The target is an H15 domain-containing protein from Onchocercidae.

Target sequence: MGGLTTKSSKKQSGTPGTPKARSKKQGKKIAKTHPSYSQMIKEAISALKDRKGSSRVAILKYISTRYQLGDNGKRVHSQLRLAIKKGIASGKFTLAKGAGVNGSFRLD

Starting minibinder sequence: NEILDIIIEKIREYVKRIKSSDKKDRMNIIVRLYYKIRDELEKRGLPDDIRDRIMDAIDDALMYVFFDNSDKGIDKEAEELIKFLKKILKEQ

All structures and binding effects described here are computed, and however plausible, none has been measured.

Step 1 changes Met63 to Ile in the binder's third helix, which is expected to enhance affinity. Methionine lies against the target's Arg56, Leu60, His77 and Leu80; isoleucine gives up Leu80 and gains Val57. A branched, less flexible side chain may fit this largely nonpolar patch better. This design becomes the incumbent, the best so far and the basis for further substitutions.

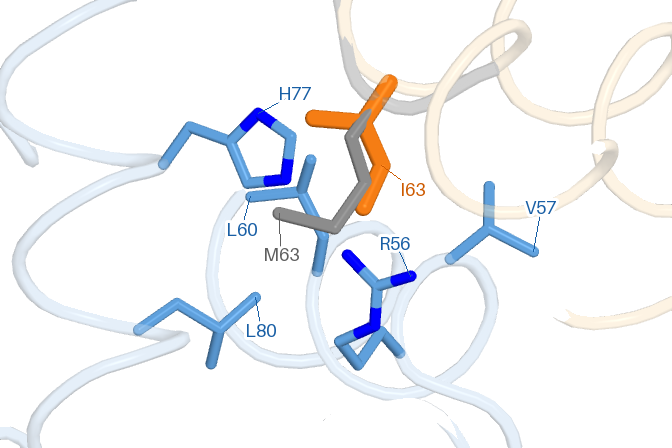
Met63 to Ile, with the old side chain in gray, the new in orange, and target Arg56, Val57, Leu60, His77 and Leu80 in blue. Here and below, any dashes link polar atoms that lie close in one sampled model; the text counts only contacts that most of the models share.

In step 2, Asp60 to Arg is predicted to impair binding. The aspartate forms salt bridges with the target's Arg56 and Arg81, whereas arginine only rests against His77. Placing a positive charge beside positive partners probably adds repulsion to that loss. The incumbent stays.

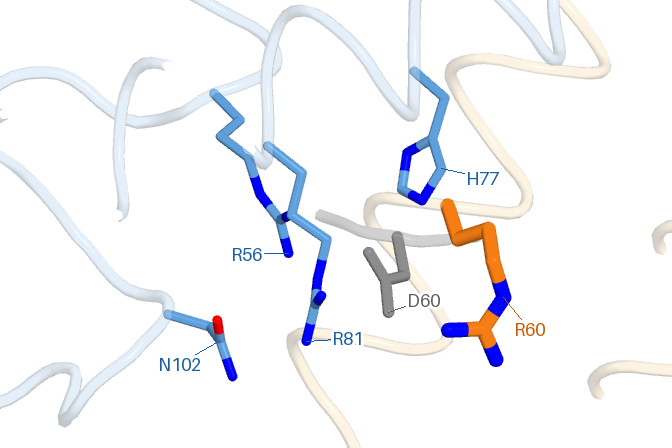
Asp60 to Arg, with target Arg56, His77 and Arg81.

Step 3, Asp59 to Gln, is expected to reduce affinity and is dropped. Glutamine preserves the hydrogen bonds to the backbone of target Arg56 and Val57, but being neutral it cannot keep the salt bridge with Arg56. Its lost charge and extra length could both contribute.

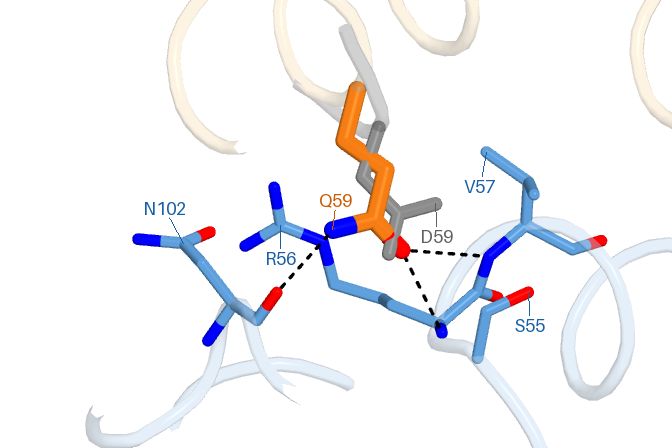
Asp59 to Gln, with target Ser55, Arg56 and Val57.

Step 4 changes Met27 to Lys in the second helix, and is predicted to impair binding severely. Methionine touches the target's Val57, Leu60 and Lys61. The variant cannot be placed reliably on the target, so its contacts are unknown, though a positive charge near Lys61 is a plausible liability. Met27 is retained.

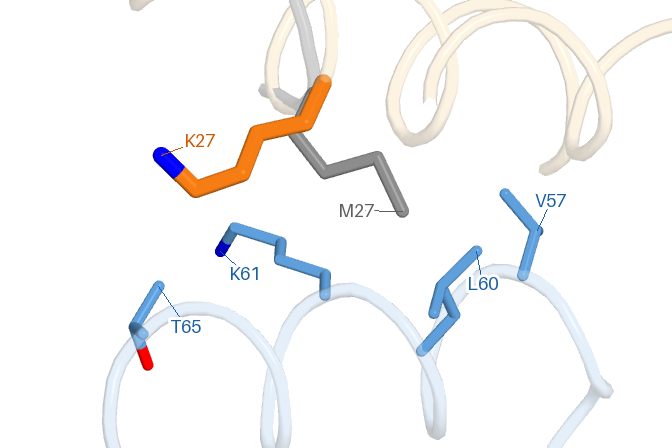
Met27 to Lys, overlaid on the earlier design's pose, with target Val57, Leu60 and Lys61.

Step 5 combines Arg51 to Lys, Ile63 to Ala and Phe66 to Arg, which together are expected to reduce affinity sharply. No dependable model of the complex emerges. Shrinking Ile63 and charging Phe66 both remove nonpolar cover from the target's Leu60, a possible cause, although no substitution can be singled out. All are discarded.

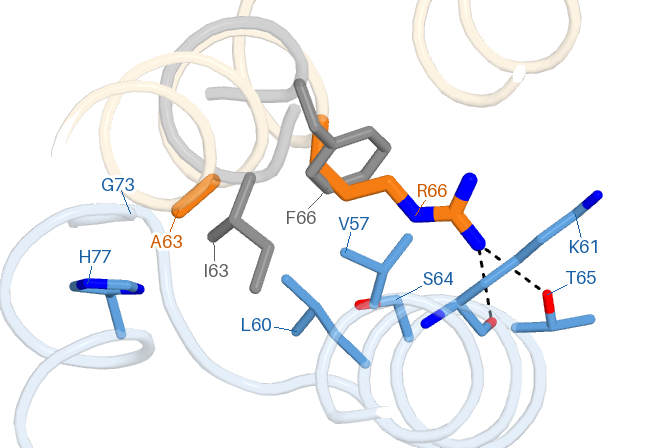
Ile63 to Ala and Phe66 to Arg, with target Val57, Leu60, Lys61 and His77.

Tyr34 to Arg, Asp60 to Ala and Phe67 to Tyr make up step 6, which is predicted to impair binding greatly. The binder's placement is again uncertain. The set removes a ring from target Ser55 and Val57, deletes the acid facing Arg56 and Arg81, and adds a hydroxyl near Leu60 and Val76. Any of these could matter, and the incumbent stands.

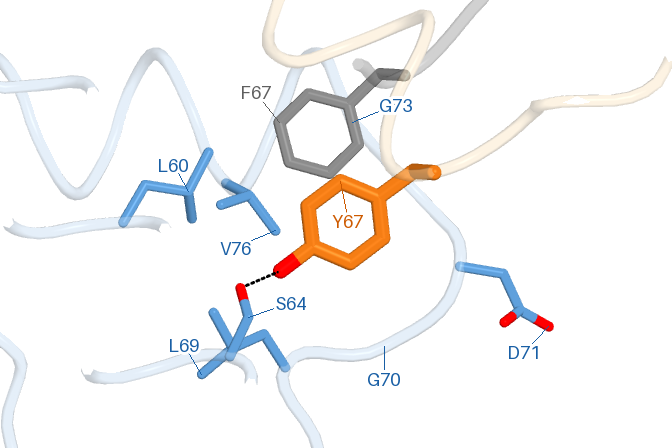
Phe67 to Tyr, with target Leu60, Gly73 and Val76.

Step 7 brings Asn28 to Thr, Arg51 to Tyr and Asp52 to Ser, a combination expected to enhance affinity. Arg51 only grazes the target's Lys97, while tyrosine settles against Gly98 in a target loop. Ser52 touches that loop more lightly than aspartate does, and Thr28 gives up a hydrogen bond to target Lys61. A flat ring may suit glycine's exposed backbone, but the credit cannot be divided. All three enter the incumbent.

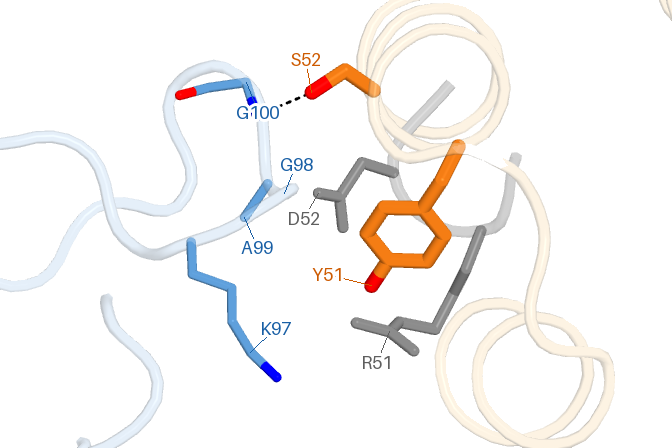
Arg51 to Tyr and Asp52 to Ser, with target Lys97, Gly98, Ala99 and Gly100.

Asp59 to Glu, in step 8, is predicted to impair binding. Glutamate keeps both the salt bridge with target Arg56 and the backbone hydrogen bonds, so charge alone is not enough. Elsewhere, binder Ile63 loses touch with Arg56, and binder Tyr35 loses its bond to the target's Ser55 backbone. Since glutamine also fares worse, the site seems to prefer aspartate's shorter reach, and Asp59 stays.

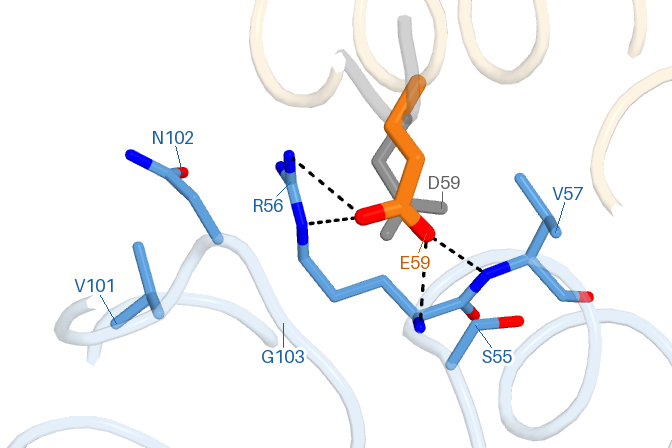
Asp59 to Glu, with target Ser55, Arg56 and Val57.

With Tyr51 to Lys, Asp59 to Gln and Asp60 to Ser, step 9 is expected to reduce affinity substantially. Lys51 leaves the target's Gly98, Gln59 loses the salt bridge to Arg56, and Ser60 makes none with Arg56 or Arg81. Removing neighboring acids from so basic a surface probably explains much of the decline. The set is rejected.

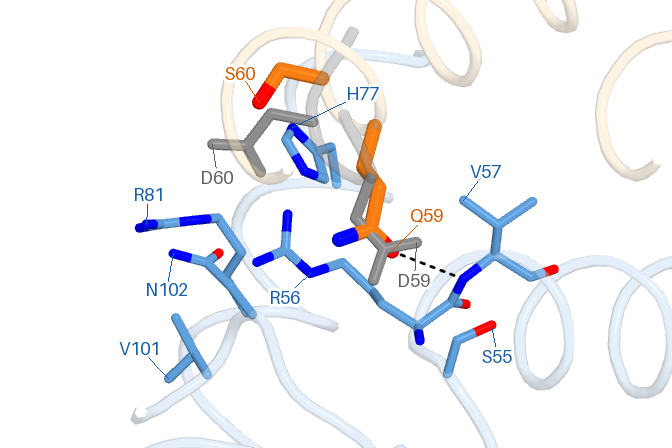
Asp59 to Gln and Asp60 to Ser, with target Arg56, Val57, His77 and Arg81.

Step 10 makes Glu42 to Ala, Ile63 to Val and Phe66 to Leu, and is predicted to impair binding. Ala42 forfeits a salt bridge with the target's Lys52. Val63 keeps isoleucine's partners, and Leu66 gains packing against target Val57, Leu60 and Lys61. That gain may not offset the lost charge pair and the smaller residue at 63. The incumbent is unchanged.

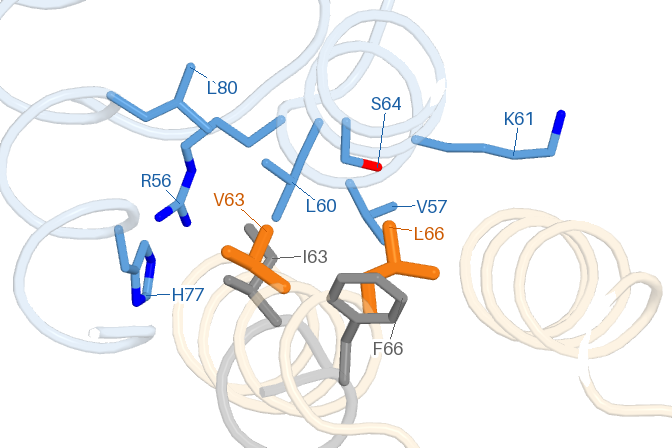
Ile63 to Val and Phe66 to Leu, with target Val57, Leu60, Lys61 and His77.

In step 11, Val31 to Lys, Tyr51 to Thr and Ser52 to Ala are expected to reduce affinity steeply, and no trustworthy binding geometry results. Val31 normally nestles against target Val57, Ala58 and Lys61, where a long cationic side chain is likely unwelcome. The ring on target Gly98 disappears too, so the cause is unresolved. None is kept.

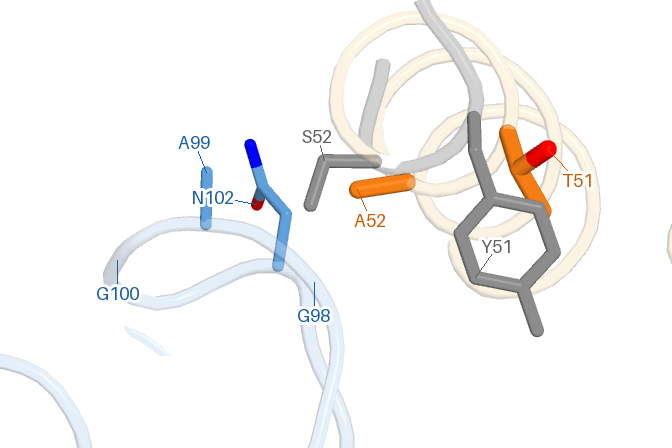
Tyr51 to Thr and Ser52 to Ala, with target Gly98, Ala99 and Gly100.

Step 12 joins Tyr35 to Phe, Asp56 to Asn and Phe67 to Tyr, and is predicted to impair binding. Without a hydroxyl, Phe35 loses the hydrogen bonds to target Ser55. Asn56 still hydrogen bonds to target Arg56 but gives up the salt bridges with Arg56 and Arg81. Tyr67 keeps phenylalanine's partners, which makes the polar losses the likelier explanation. The incumbent holds.

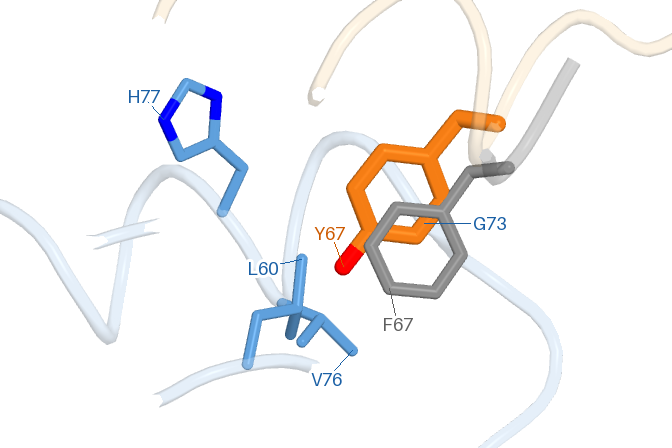
Phe67 to Tyr, with target Leu60, Gly73, Val76 and His77.

Phe67 to Ser, alone in step 13, is expected to reduce affinity greatly. The ring, in the binder's third helix, spans the target's Leu60, Gly73 and Val76, while serine reaches only Gly73. This patch appears to need a large hydrophobic side chain, and Phe67 remains.

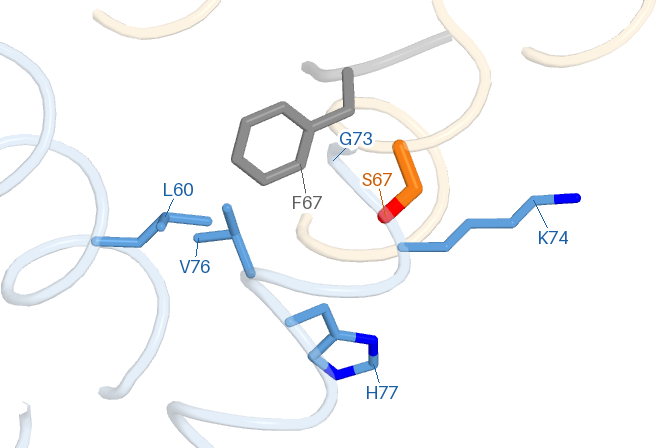
Phe67 to Ser, with target Leu60, Gly73 and Val76.

Step 14 changes Asp60 to Gln and is predicted to impair binding. Glutamine still lies against target His77, but the hydrogen bond to it is gone, as are the salt bridges with Arg56 and Arg81. Because a neutral replacement loses ground as the positive one does, the acid itself seems valuable. It is retained.

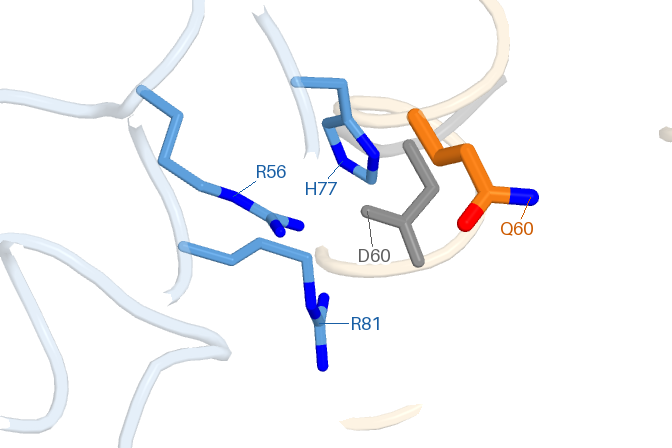
Asp60 to Gln, with target Arg56, His77 and Arg81.

Step 15 groups Ile30 to Ala, Tyr51 to Ala and Asp59 to Gln, which are expected to reduce affinity markedly. The alanines fall away from target Val57 and Gly98, respectively, and Gln59 again lacks the salt bridge with Arg56. Gln59 alone costs less in step 3, on an earlier incumbent, suggesting that the lost packing adds to the penalty. The variant is set aside.

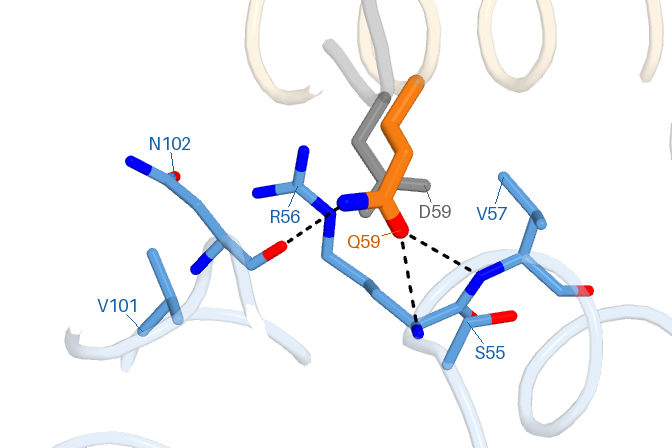
Asp59 to Gln, with target Arg56, Val57 and Asn102.

Met27 to Arg, Asp56 to Gln and Asp59 to Trp, in step 16, are predicted to impair binding severely. The complex cannot be modelled with confidence. Acids facing target Arg56 vanish, a bulky ring replaces a short side chain, and a positive charge arrives near target Lys61. Each is a reasonable suspect, and none is carried forward.

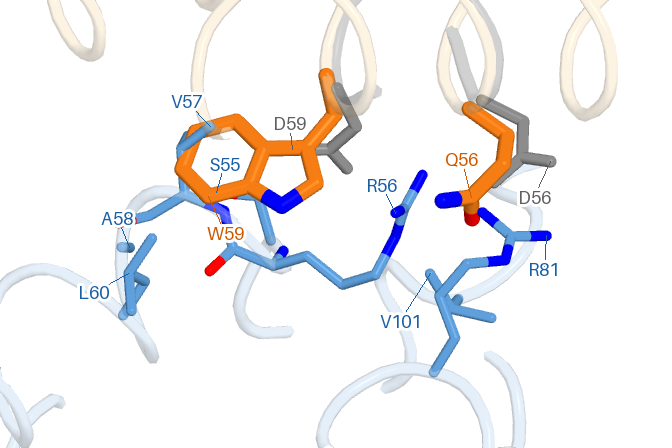
Asp56 to Gln and Asp59 to Trp, overlaid on the earlier design's pose, with target Arg56, Val57 and Arg81.

Step 17, Tyr34 to Phe, is expected to leave affinity about the same. Either ring lies against the target's Ser55 and Val57, so the hydroxyl appears dispensable. Neighboring binder Tyr35 loses its hydrogen bonds to Ser55 without evident net cost. The incumbent keeps Tyr34.

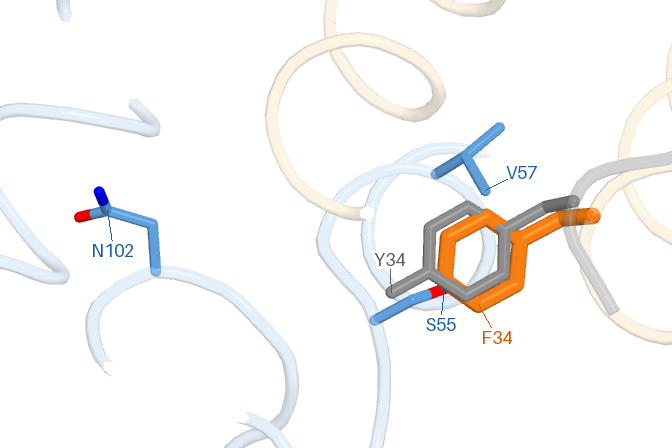
Tyr34 to Phe, with target Ser55 and Val57.

In step 18, Met27 to Gly is predicted to improve binding. Glycine abandons methionine's packing on target Val57, Leu60 and Lys61 and merely brushes Lys61. Meanwhile binder Phe66 comes to rest against Leu60, Lys61 and Ser64. Removing the side chain may let this ring seat better, without bringing in the charge that lysine or arginine does. Gly27 joins the incumbent.

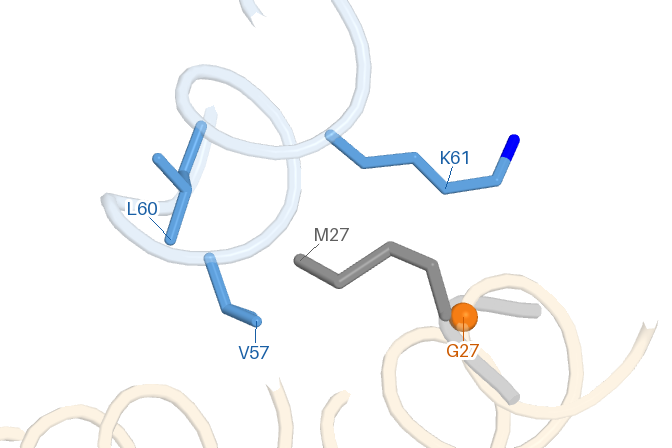
Met27 to Gly, with target Val57, Leu60 and Lys61.

Step 19 changes Tyr34 to His, which is expected to reduce affinity. Histidine keeps contact with target Ser55 but not Val57, and binder Asp59 loses its hydrogen bonds to the backbone of Arg56 and Val57. A smaller, more polar ring apparently cannot do what tyrosine and phenylalanine both do here. Tyr34 stays.

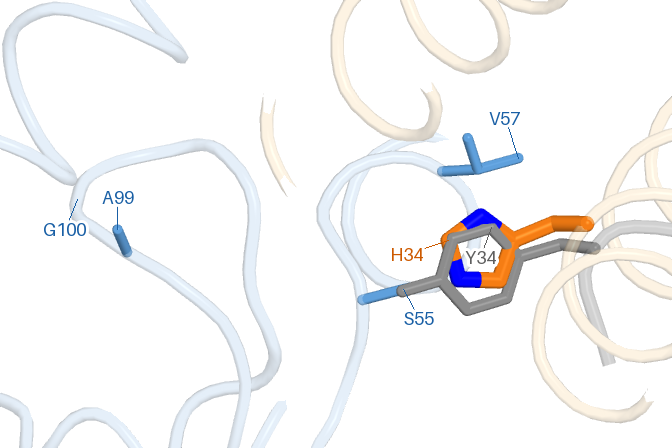
Tyr34 to His, with target Ser55 and Val57.

The best design overall is the incumbent from step 18, carrying Met27 to Gly, Asn28 to Thr, Arg51 to Tyr, Asp52 to Ser and Met63 to Ile. It is predicted to bind far better than the starting design, with a confidently modelled interface.

Final sequence: NEILDIIIEKIREYVKRIKSSDKKDRGTIIVRLYYKIRDELEKRGLPDDIYSRIMDAIDDALIYVFFDNSDKGIDKEAEELIKFLKKILKEQ

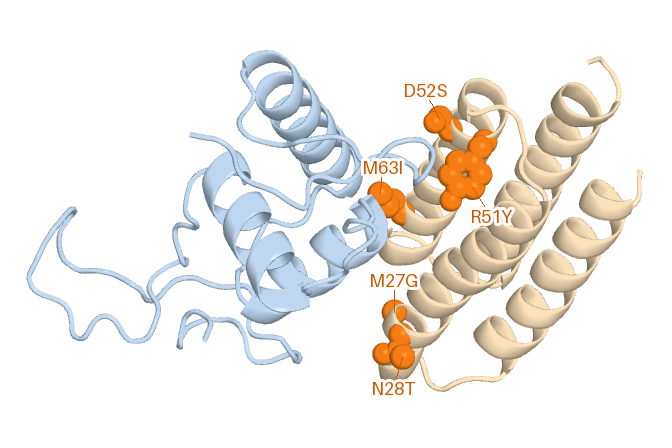
The final complex, with the target in pale blue, the binder in pale orange, and side chains that differ from the start as orange spheres.

For this target, the predictions favor acids beside a hydrophobic patch. Binder Asp56, Asp59 and Asp60 surround the target's Arg56, with Asp56 and Asp60 also reaching Arg81. Single substitutions support a negative charge at 60 and specifically aspartate at 59. The nonpolar surface around target Val57, Leu60 and Val76 is best served by a branched Ile63, a large ring at 67 and either tyrosine or phenylalanine at 34, with Val31 and Phe66 alongside. Glycine is preferred at 27, apparently leaving room for Phe66. Tyr51 against the target's Gly98 loop and Glu42 paired with its Lys52 also look useful, though both are only varied in combinations.

The predictions disfavor positive charge at binder positions 27 and 60, neutralizing or lengthening the central acids, and replacing the rings at 34 and 67 with smaller polar side chains.